User: A tryptophan sits in a helix near the start of my target, 2-dehydro-3-deoxyphosphogluconate aldolase from Bacillales. How do edits change a 70-residue minibinder aimed at that site?

Target: MRKWDKLKFIEQNGVVAVVRKVEPTIVDDVINALINGGIKVIEITVDSKNSYHTINKLKEKYGNELLVGAGTVLDAPTAKMAIDANADFIFSPTFNEETVRITNQYGRISIPGVLTPTEILNAYAAGADILKVFPGATYGPGYFKDVLAPLSHIPLMPTGGVNLSNLKLFLNNGAMSVGIGGSLLDRKLIASRDFDGIRLLANQYITLFKEVKGIEG

Starting binder: SVKLNLPPSFSIMEKSLLQNGANLALSDSLPEEEAEELMELVEEAAARGEMTEEEEKEISDVIDDFRRRQ

Folding the sequences together gives this model.
Amino acid sequence: MRKWDKLKFIEQNGVVAVVRKVEPTIVDDVINALINGGIKVIEITVDSKNSYHTINKLKEKYGNELLVGAGTVLDAPTAKMAIDANADFIFSPTFNEETVRITNQYGRISIPGVLTPTEILNAYAAGADILKVFPGATYGPGYFKDVLAPLSHIPLMPTGGVNLSNLKLFLNNGAMSVGIGGSLLDRKLIASRDFDGIRLLANQYITLFKEVKGIEG
Amino acid sequence: SVKLNLPPSFSIMEKSLLQNGANLALSDSLPEEEAEELMELVEEAAARGEMTEEEEKEISDVIDDFRRRQ
């Protein structure tokens, strides 16, 4: 599967589940529930216990049926560790040029964090494939339409504060995809081991995403 | 900036890949393997009727000029 096939896969399956600090004893069950709900793109934050092992294990098990990335990647050495664990993409809350460069050098997908038009343009020019707008909801969905007017070819992914009540607004204002953390990785569902609840919630996000984007299945 | 005339039917990601590829080609920074892959994308889209001859020519001219300079 070529890099741009993976980029189109993210565009078509653009609800990215952010798995942050889920305990190793339950993480497999949580991820399985997400997958059974239709999630196809998962970020494992590197500050999660056993994160690189989890990334590698998921890629060995699912291959190209599941895209798995490393999140909270703040520098190039951390990106290289995630690449060695077979991460498909490198997700960051910040834009670090050396991190983007090494990610591209190894043919992996670069998704640095940005907020302002200058940061968006600078990160895109440095080789970022998708721009994680973080925090995603701070200026509201209308911010995306405004920024994209002069930068219409740049793929944006709001992350932070995106939920079922505002997902449609972000997508209709031009967001290509979304990163979703606590509103999908619900703490109460995880703590109670309600894996069927996690599956149903994931399905609600995926169904709404595909409906708004006009995507079958 | 220099914007390609990309088909309205192209997705956000398809537009980004082609625009970024053209920019890299103009700056002599496009890897040859990526140049080949971009030309395949253009040829496939044209074969499906998703691009006009003018849109296809604009992109292919940029990539072909880059490849000649290599």

Expert: Every structure and outcome here is computed, not measured. Each variant is compared with the running best, initially your starting binder.

User: If S29R were the only difference, would binding remain the same?

Expert: No, it is predicted to increase. The binder's loop residue Ser29 has no lasting contact, while the longer arginine grazes target Ala125, and binder Asn20 gains packing on target Tyr124. Extra reach may help. S29R carries forward.

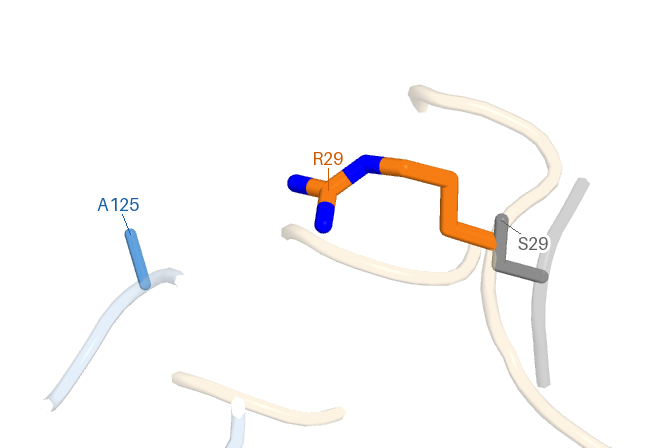
S29R near target Ala125, with the old side chain gray, the new one orange and target residues blue. Here and below, any dashes link polar atoms that lie close in one sampled model; the discussion ignores those that don't recur across predictions.

User: How would you categorise M13L with L17I?

Expert: Affinity-reducing, by prediction. In the binder's first helix, Ile17 keeps leucine's contacts, but Leu13 loses methionine's packing on target Pro155 and backbone hydrogen bond to target Glu11. Binder Ser11 and Ile12 also lose hydrogen bonds to Glu11. Neither edit is kept.

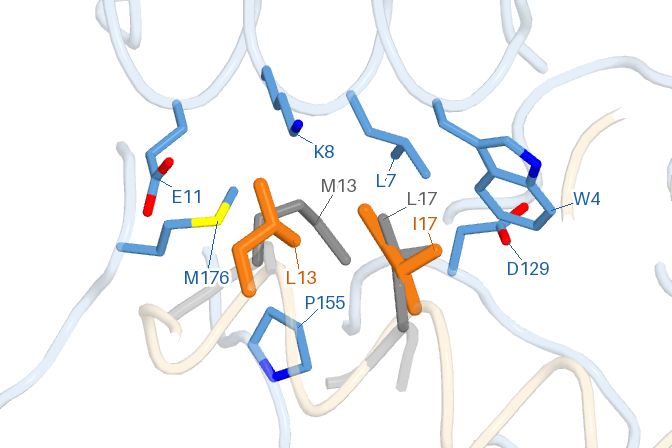
M13L and L17I with target Trp4, Leu7, Glu11, Pro155 and Met176.

User: Is the S16F variant going to bind worse?

Expert: Yes, far worse in the model, with no reliable placement. Binder Ser16 hydrogen-bonds to target Tyr124 and lies against Pro155. Phenylalanine lacks the hydroxyl and is probably too bulky.

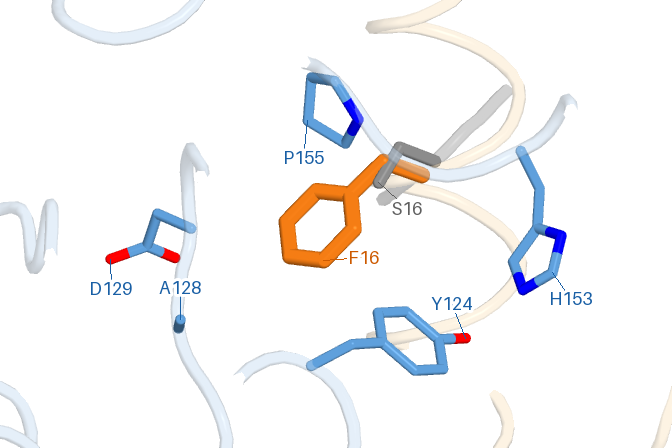
S16F with target Tyr124, His153 and Pro155.

User: Does S11Y with I12H hold the target more tightly?

Expert: Seemingly not; its predicted grip loosens greatly, leaving the pose uncertain. Binder Ser11 and Ile12 normally hydrogen-bond to target Glu11, with Ile12 also covering Pro155 and Met176. Either ring might disrupt that fit.

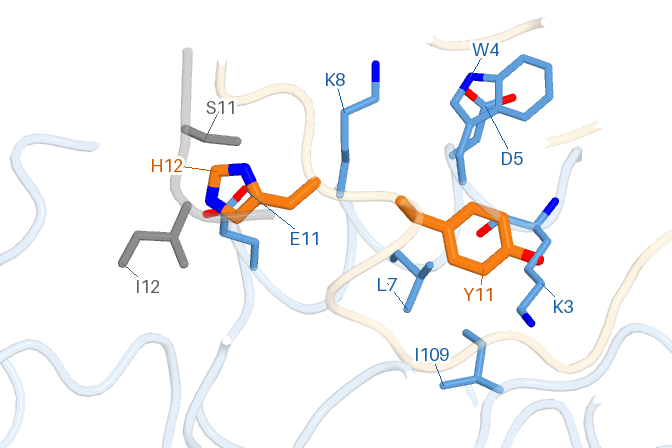
S11Y and I12H laid onto the earlier pose, near target Leu7, Lys8 and Glu11.

User: Could R29A cost the binder some grip?

Expert: Yes, the modelled grip loosens. Alanine loses the light touch on target Ala125, and binder Leu17 leaves target Leu7. Like serine, alanine seems too short, so Arg29 stays.

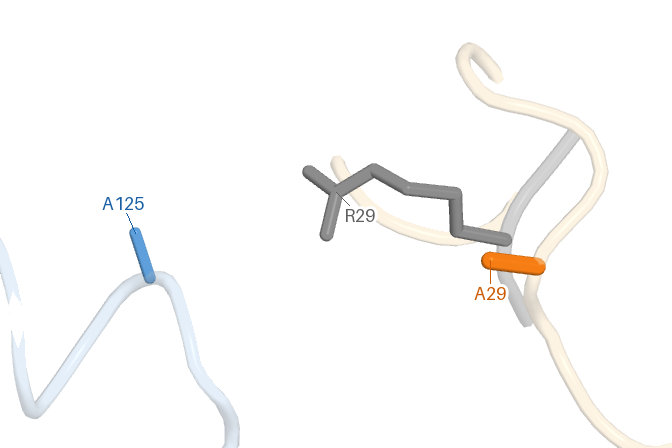
R29A beside target Ala125.

User: Does M13L alone make a better or a worse binder?

Expert: A far worse predicted binder, without a dependable pose. Binder Met13 nestles among target Leu7, Glu11, Pro155 and Met176, where a flexible, unbranched chain plausibly fits better. The contacts don't explain why adding L17I softens the loss.

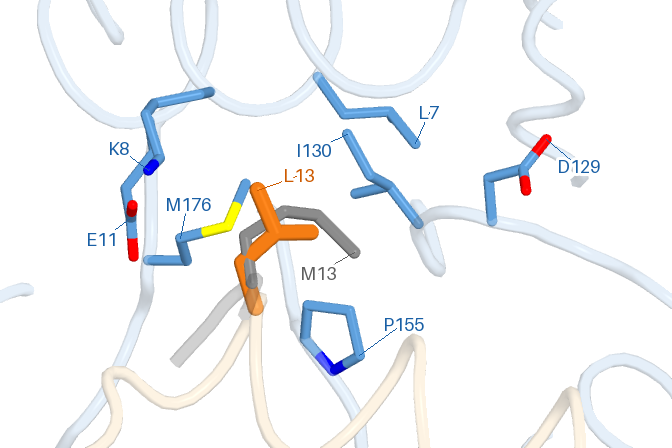
M13L among target Leu7, Glu11, Pro155 and Met176.

User: Would binding stay the same with L41H?

Expert: No, it is expected to increase. Leu41, in the binder's second helix, only brushes target Trp4 and Lys8. Histidine packs on Trp4 and hydrogen-bonds to it, which leucine's side chain cannot do. Binder Leu18 also reaches Trp4, and Arg29 bonds to the backbone of target Ala126. L41H joins the running best.

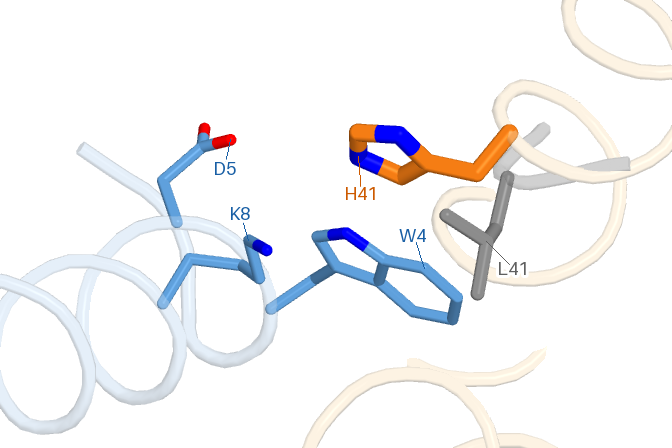
L41H with target Trp4, Asp5 and Lys8.

User: Which category fits N20T with L38I?

Expert: Affinity-reducing, as computed. Binder Asn20 packs on target Tyr124 and hydrogen-bonds to the backbone of Gly127 and Ala128; threonine merely rests on Gly127. Binder Ile38 loses leucine's faint contact with target Trp4, and binder Glu37 loses its salt bridge to target Arg2. Either edit could be responsible.

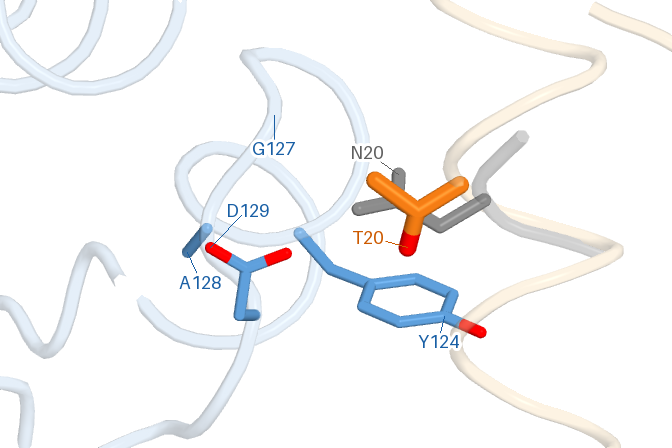
N20T with target Tyr124, Gly127 and Ala128.

User: Will Q19L bind worse?

Expert: Yes, worse by prediction. Binder Gln19 skims target Tyr124, whereas leucine packs on His153. Binder Glu37 again loses its bridge to target Arg2, which may outweigh the new packing.

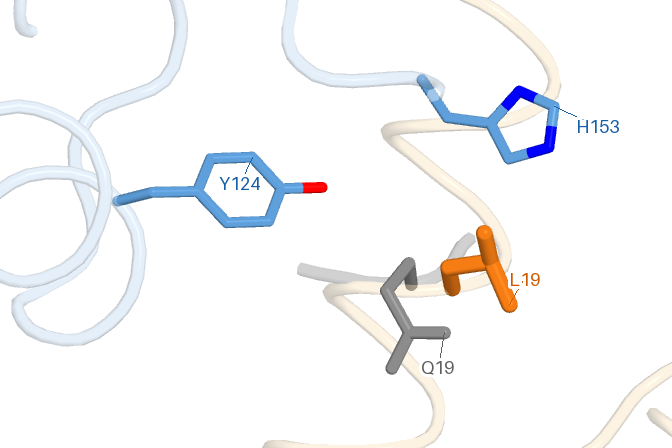
Q19L between target Tyr124 and His153.

User: Does E14D hold on more tightly?

Expert: Seemingly not; the computed grip loosens. Aspartate keeps binder Glu14's salt bridge to target Lys8 but no longer packs on Trp4. Length appears to matter as well as charge.

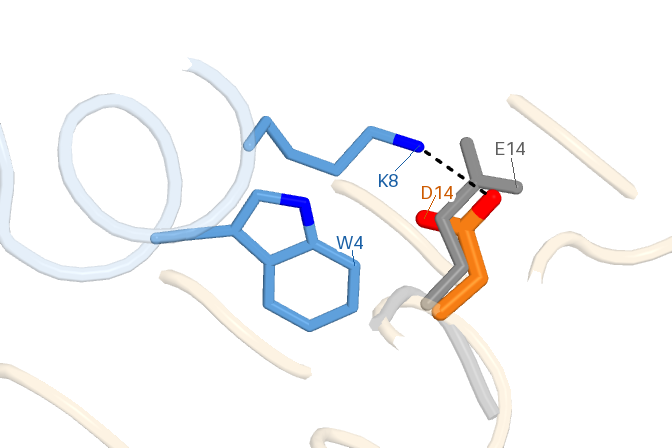
E14D with target Trp4 and Lys8.

User: Could N20D with R29E cost some grip?

Expert: Yes, the predicted grip loosens sharply, and no trustworthy pose emerges. Binder Asn20 and Arg29 hydrogen-bond to the target backbone from Ala126 to Ala128. Carboxylates cannot donate to backbone carbonyls, which may explain it even though target Arg101 offers an opposite charge. The edits' shares are unknown.

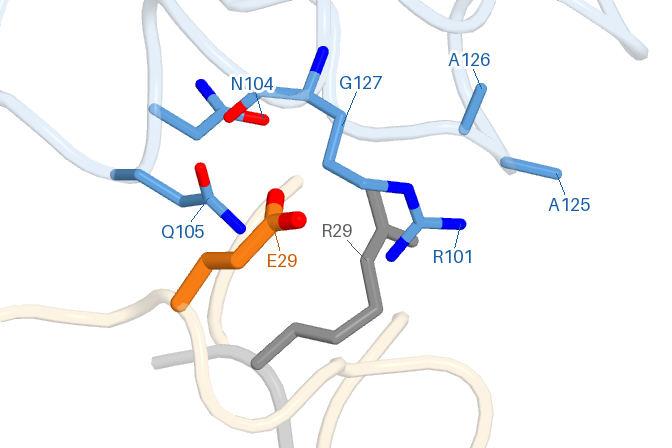
R29E laid onto the earlier pose, near target Arg101, Ala126 and Gly127.

User: Does L38Q make the binder better or worse?

Expert: Worse, in the model. At binder position 38, both leucine and glutamine only graze target Trp4, so the contacts don't explain the drop.

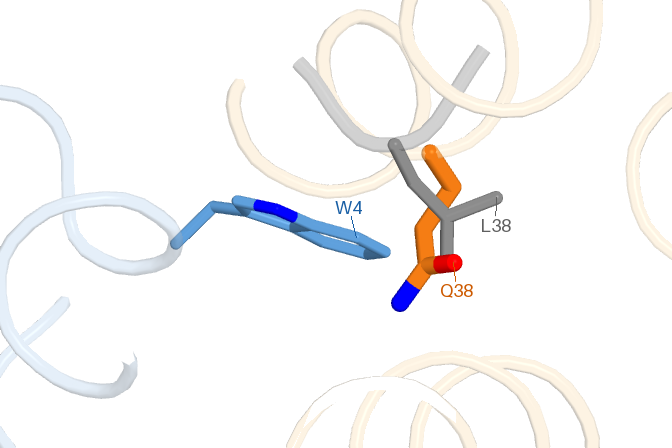
L38Q beside target Trp4.

User: With L17Y and E33L, would binding remain the same?

Expert: No, it is predicted to fall steeply, with no credible placement. Binder Leu17 packs on target Trp4 and Leu7, while binder Glu33 has no stable partner. Crowding by tyrosine is plausible, but neither edit is tested alone.

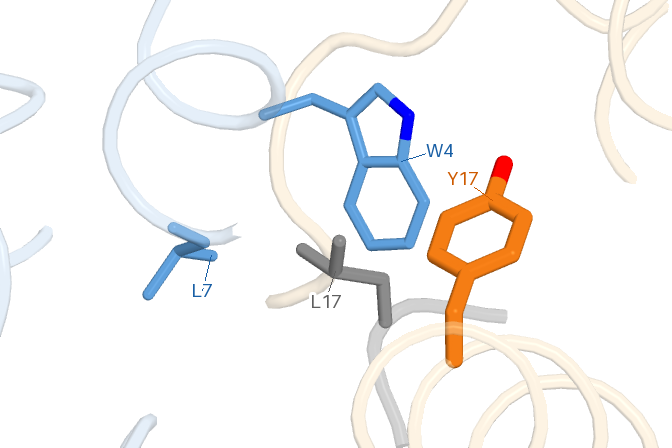
L17Y with target Trp4 and Leu7.

User: How would you categorise E37K?

Expert: Strongly affinity-reducing, by prediction. Binder Glu37 forms a salt bridge with target Arg2, packs on Arg2 and Trp4, and hydrogen-bonds to the backbone of target Lys3 and Trp4. Lysine keeps none of this, probably repelled by that positive stretch. The pose shifts, and binder Leu18 leaves Trp4.

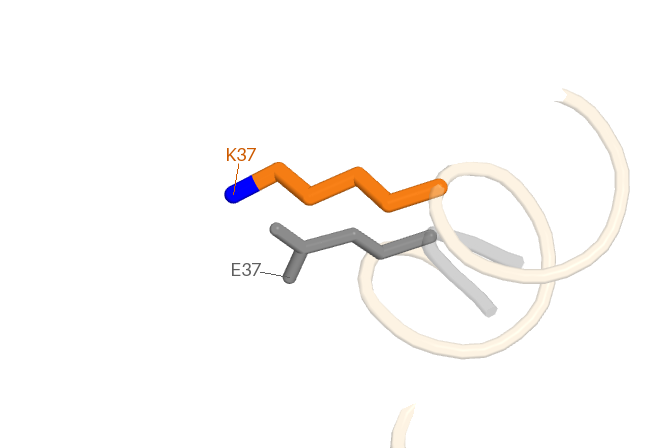
E37K with the old binder laid onto the new pose, and no target residue close enough to draw.

User: Is L6E going to bind worse?

Expert: Yes, far worse as modelled, with the pose unresolved. Binder Leu6, in a loop, only brushes target His153, which hardly explains so large a loss. It may also support the binder's fold.

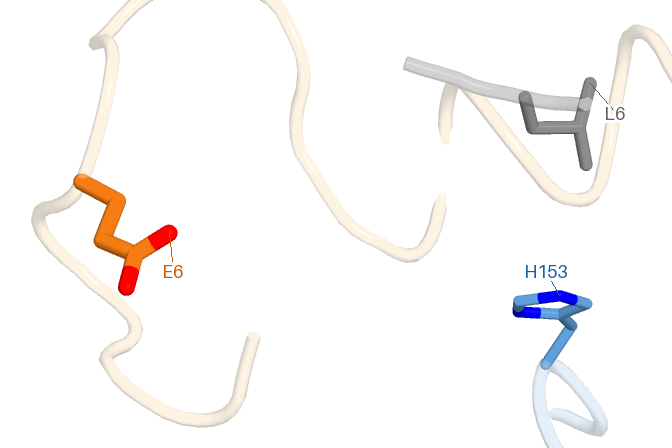
L6E laid onto the earlier pose, near target His153.

User: Does K3I with H41K hold on more tightly?

Expert: Seemingly yes, by prediction. Binder position 3 makes no lasting target contact either way. Binder Lys41 gives up histidine's hydrogen bond to target Trp4 but still packs there and gains a salt bridge to Asp5, despite lying near positive Arg2. Binder Leu6 now packs on target His153. The bridge may help, though neither edit is isolated. Both are kept.

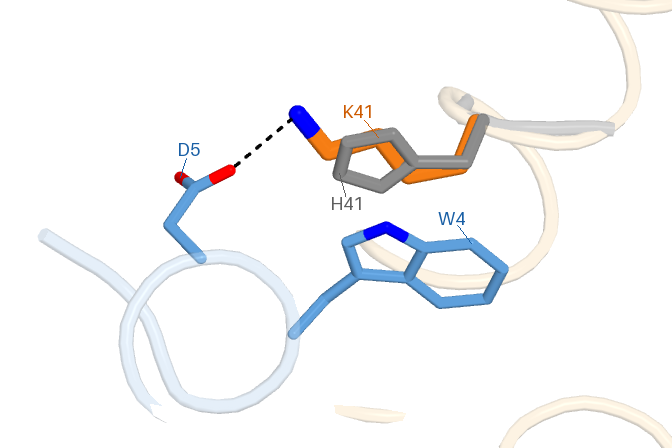
H41K with target Trp4 and Asp5.

User: Which design is best overall, and what does this target want?

Expert: The design carrying K3I, S29R and L41K, predicted to bind far better than the start, with a confidently modelled interface.

Final binder: SVILNLPPSFSIMEKSLLQNGANLALSDRLPEEEAEELMEKVEEAAARGEMTEEEEKEISDVIDDFRRRQ

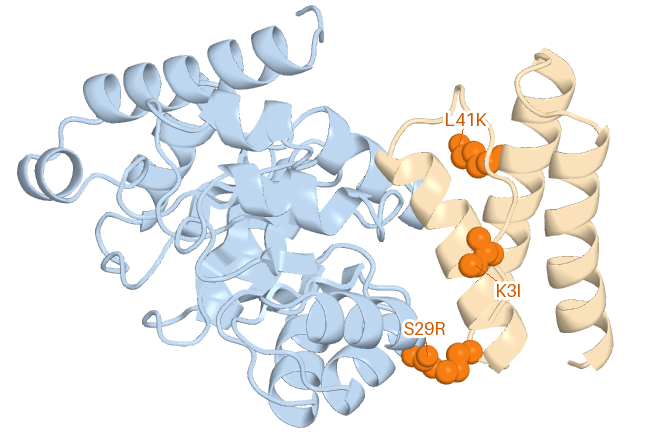
The final complex, target pale blue and binder pale orange, with side chains that differ from the start as orange spheres.

The predictions favor surrounding target Trp4 with binder Glu14, Leu17, Leu18, Glu37 and Lys41. They favor matched charges there too: binder Glu37 and Glu40 for target Arg2, Glu34 for Lys3, Glu14 for Lys8, and Lys41 for Asp5.

The target's Leu7, Pro155 and Met176 patch suits flexible binder Met13, with Ser11 and Ile12 hydrogen-bonding to target Glu11. Target Tyr124 suits small, polar binder Ser16, and the neighboring backbone suits donors such as binder Asn20 and Arg29.

On the binder, the predictions favor keeping Leu6, Gln19 and Leu38, and avoiding leucine at 13, a shorter acid at 14, bulk at 16, short side chains at 29 and positive charge at 37. Rings at 11 and 12, tyrosine at 17, and acids at 20 and 29 also look risky, though they appear only in paired edits.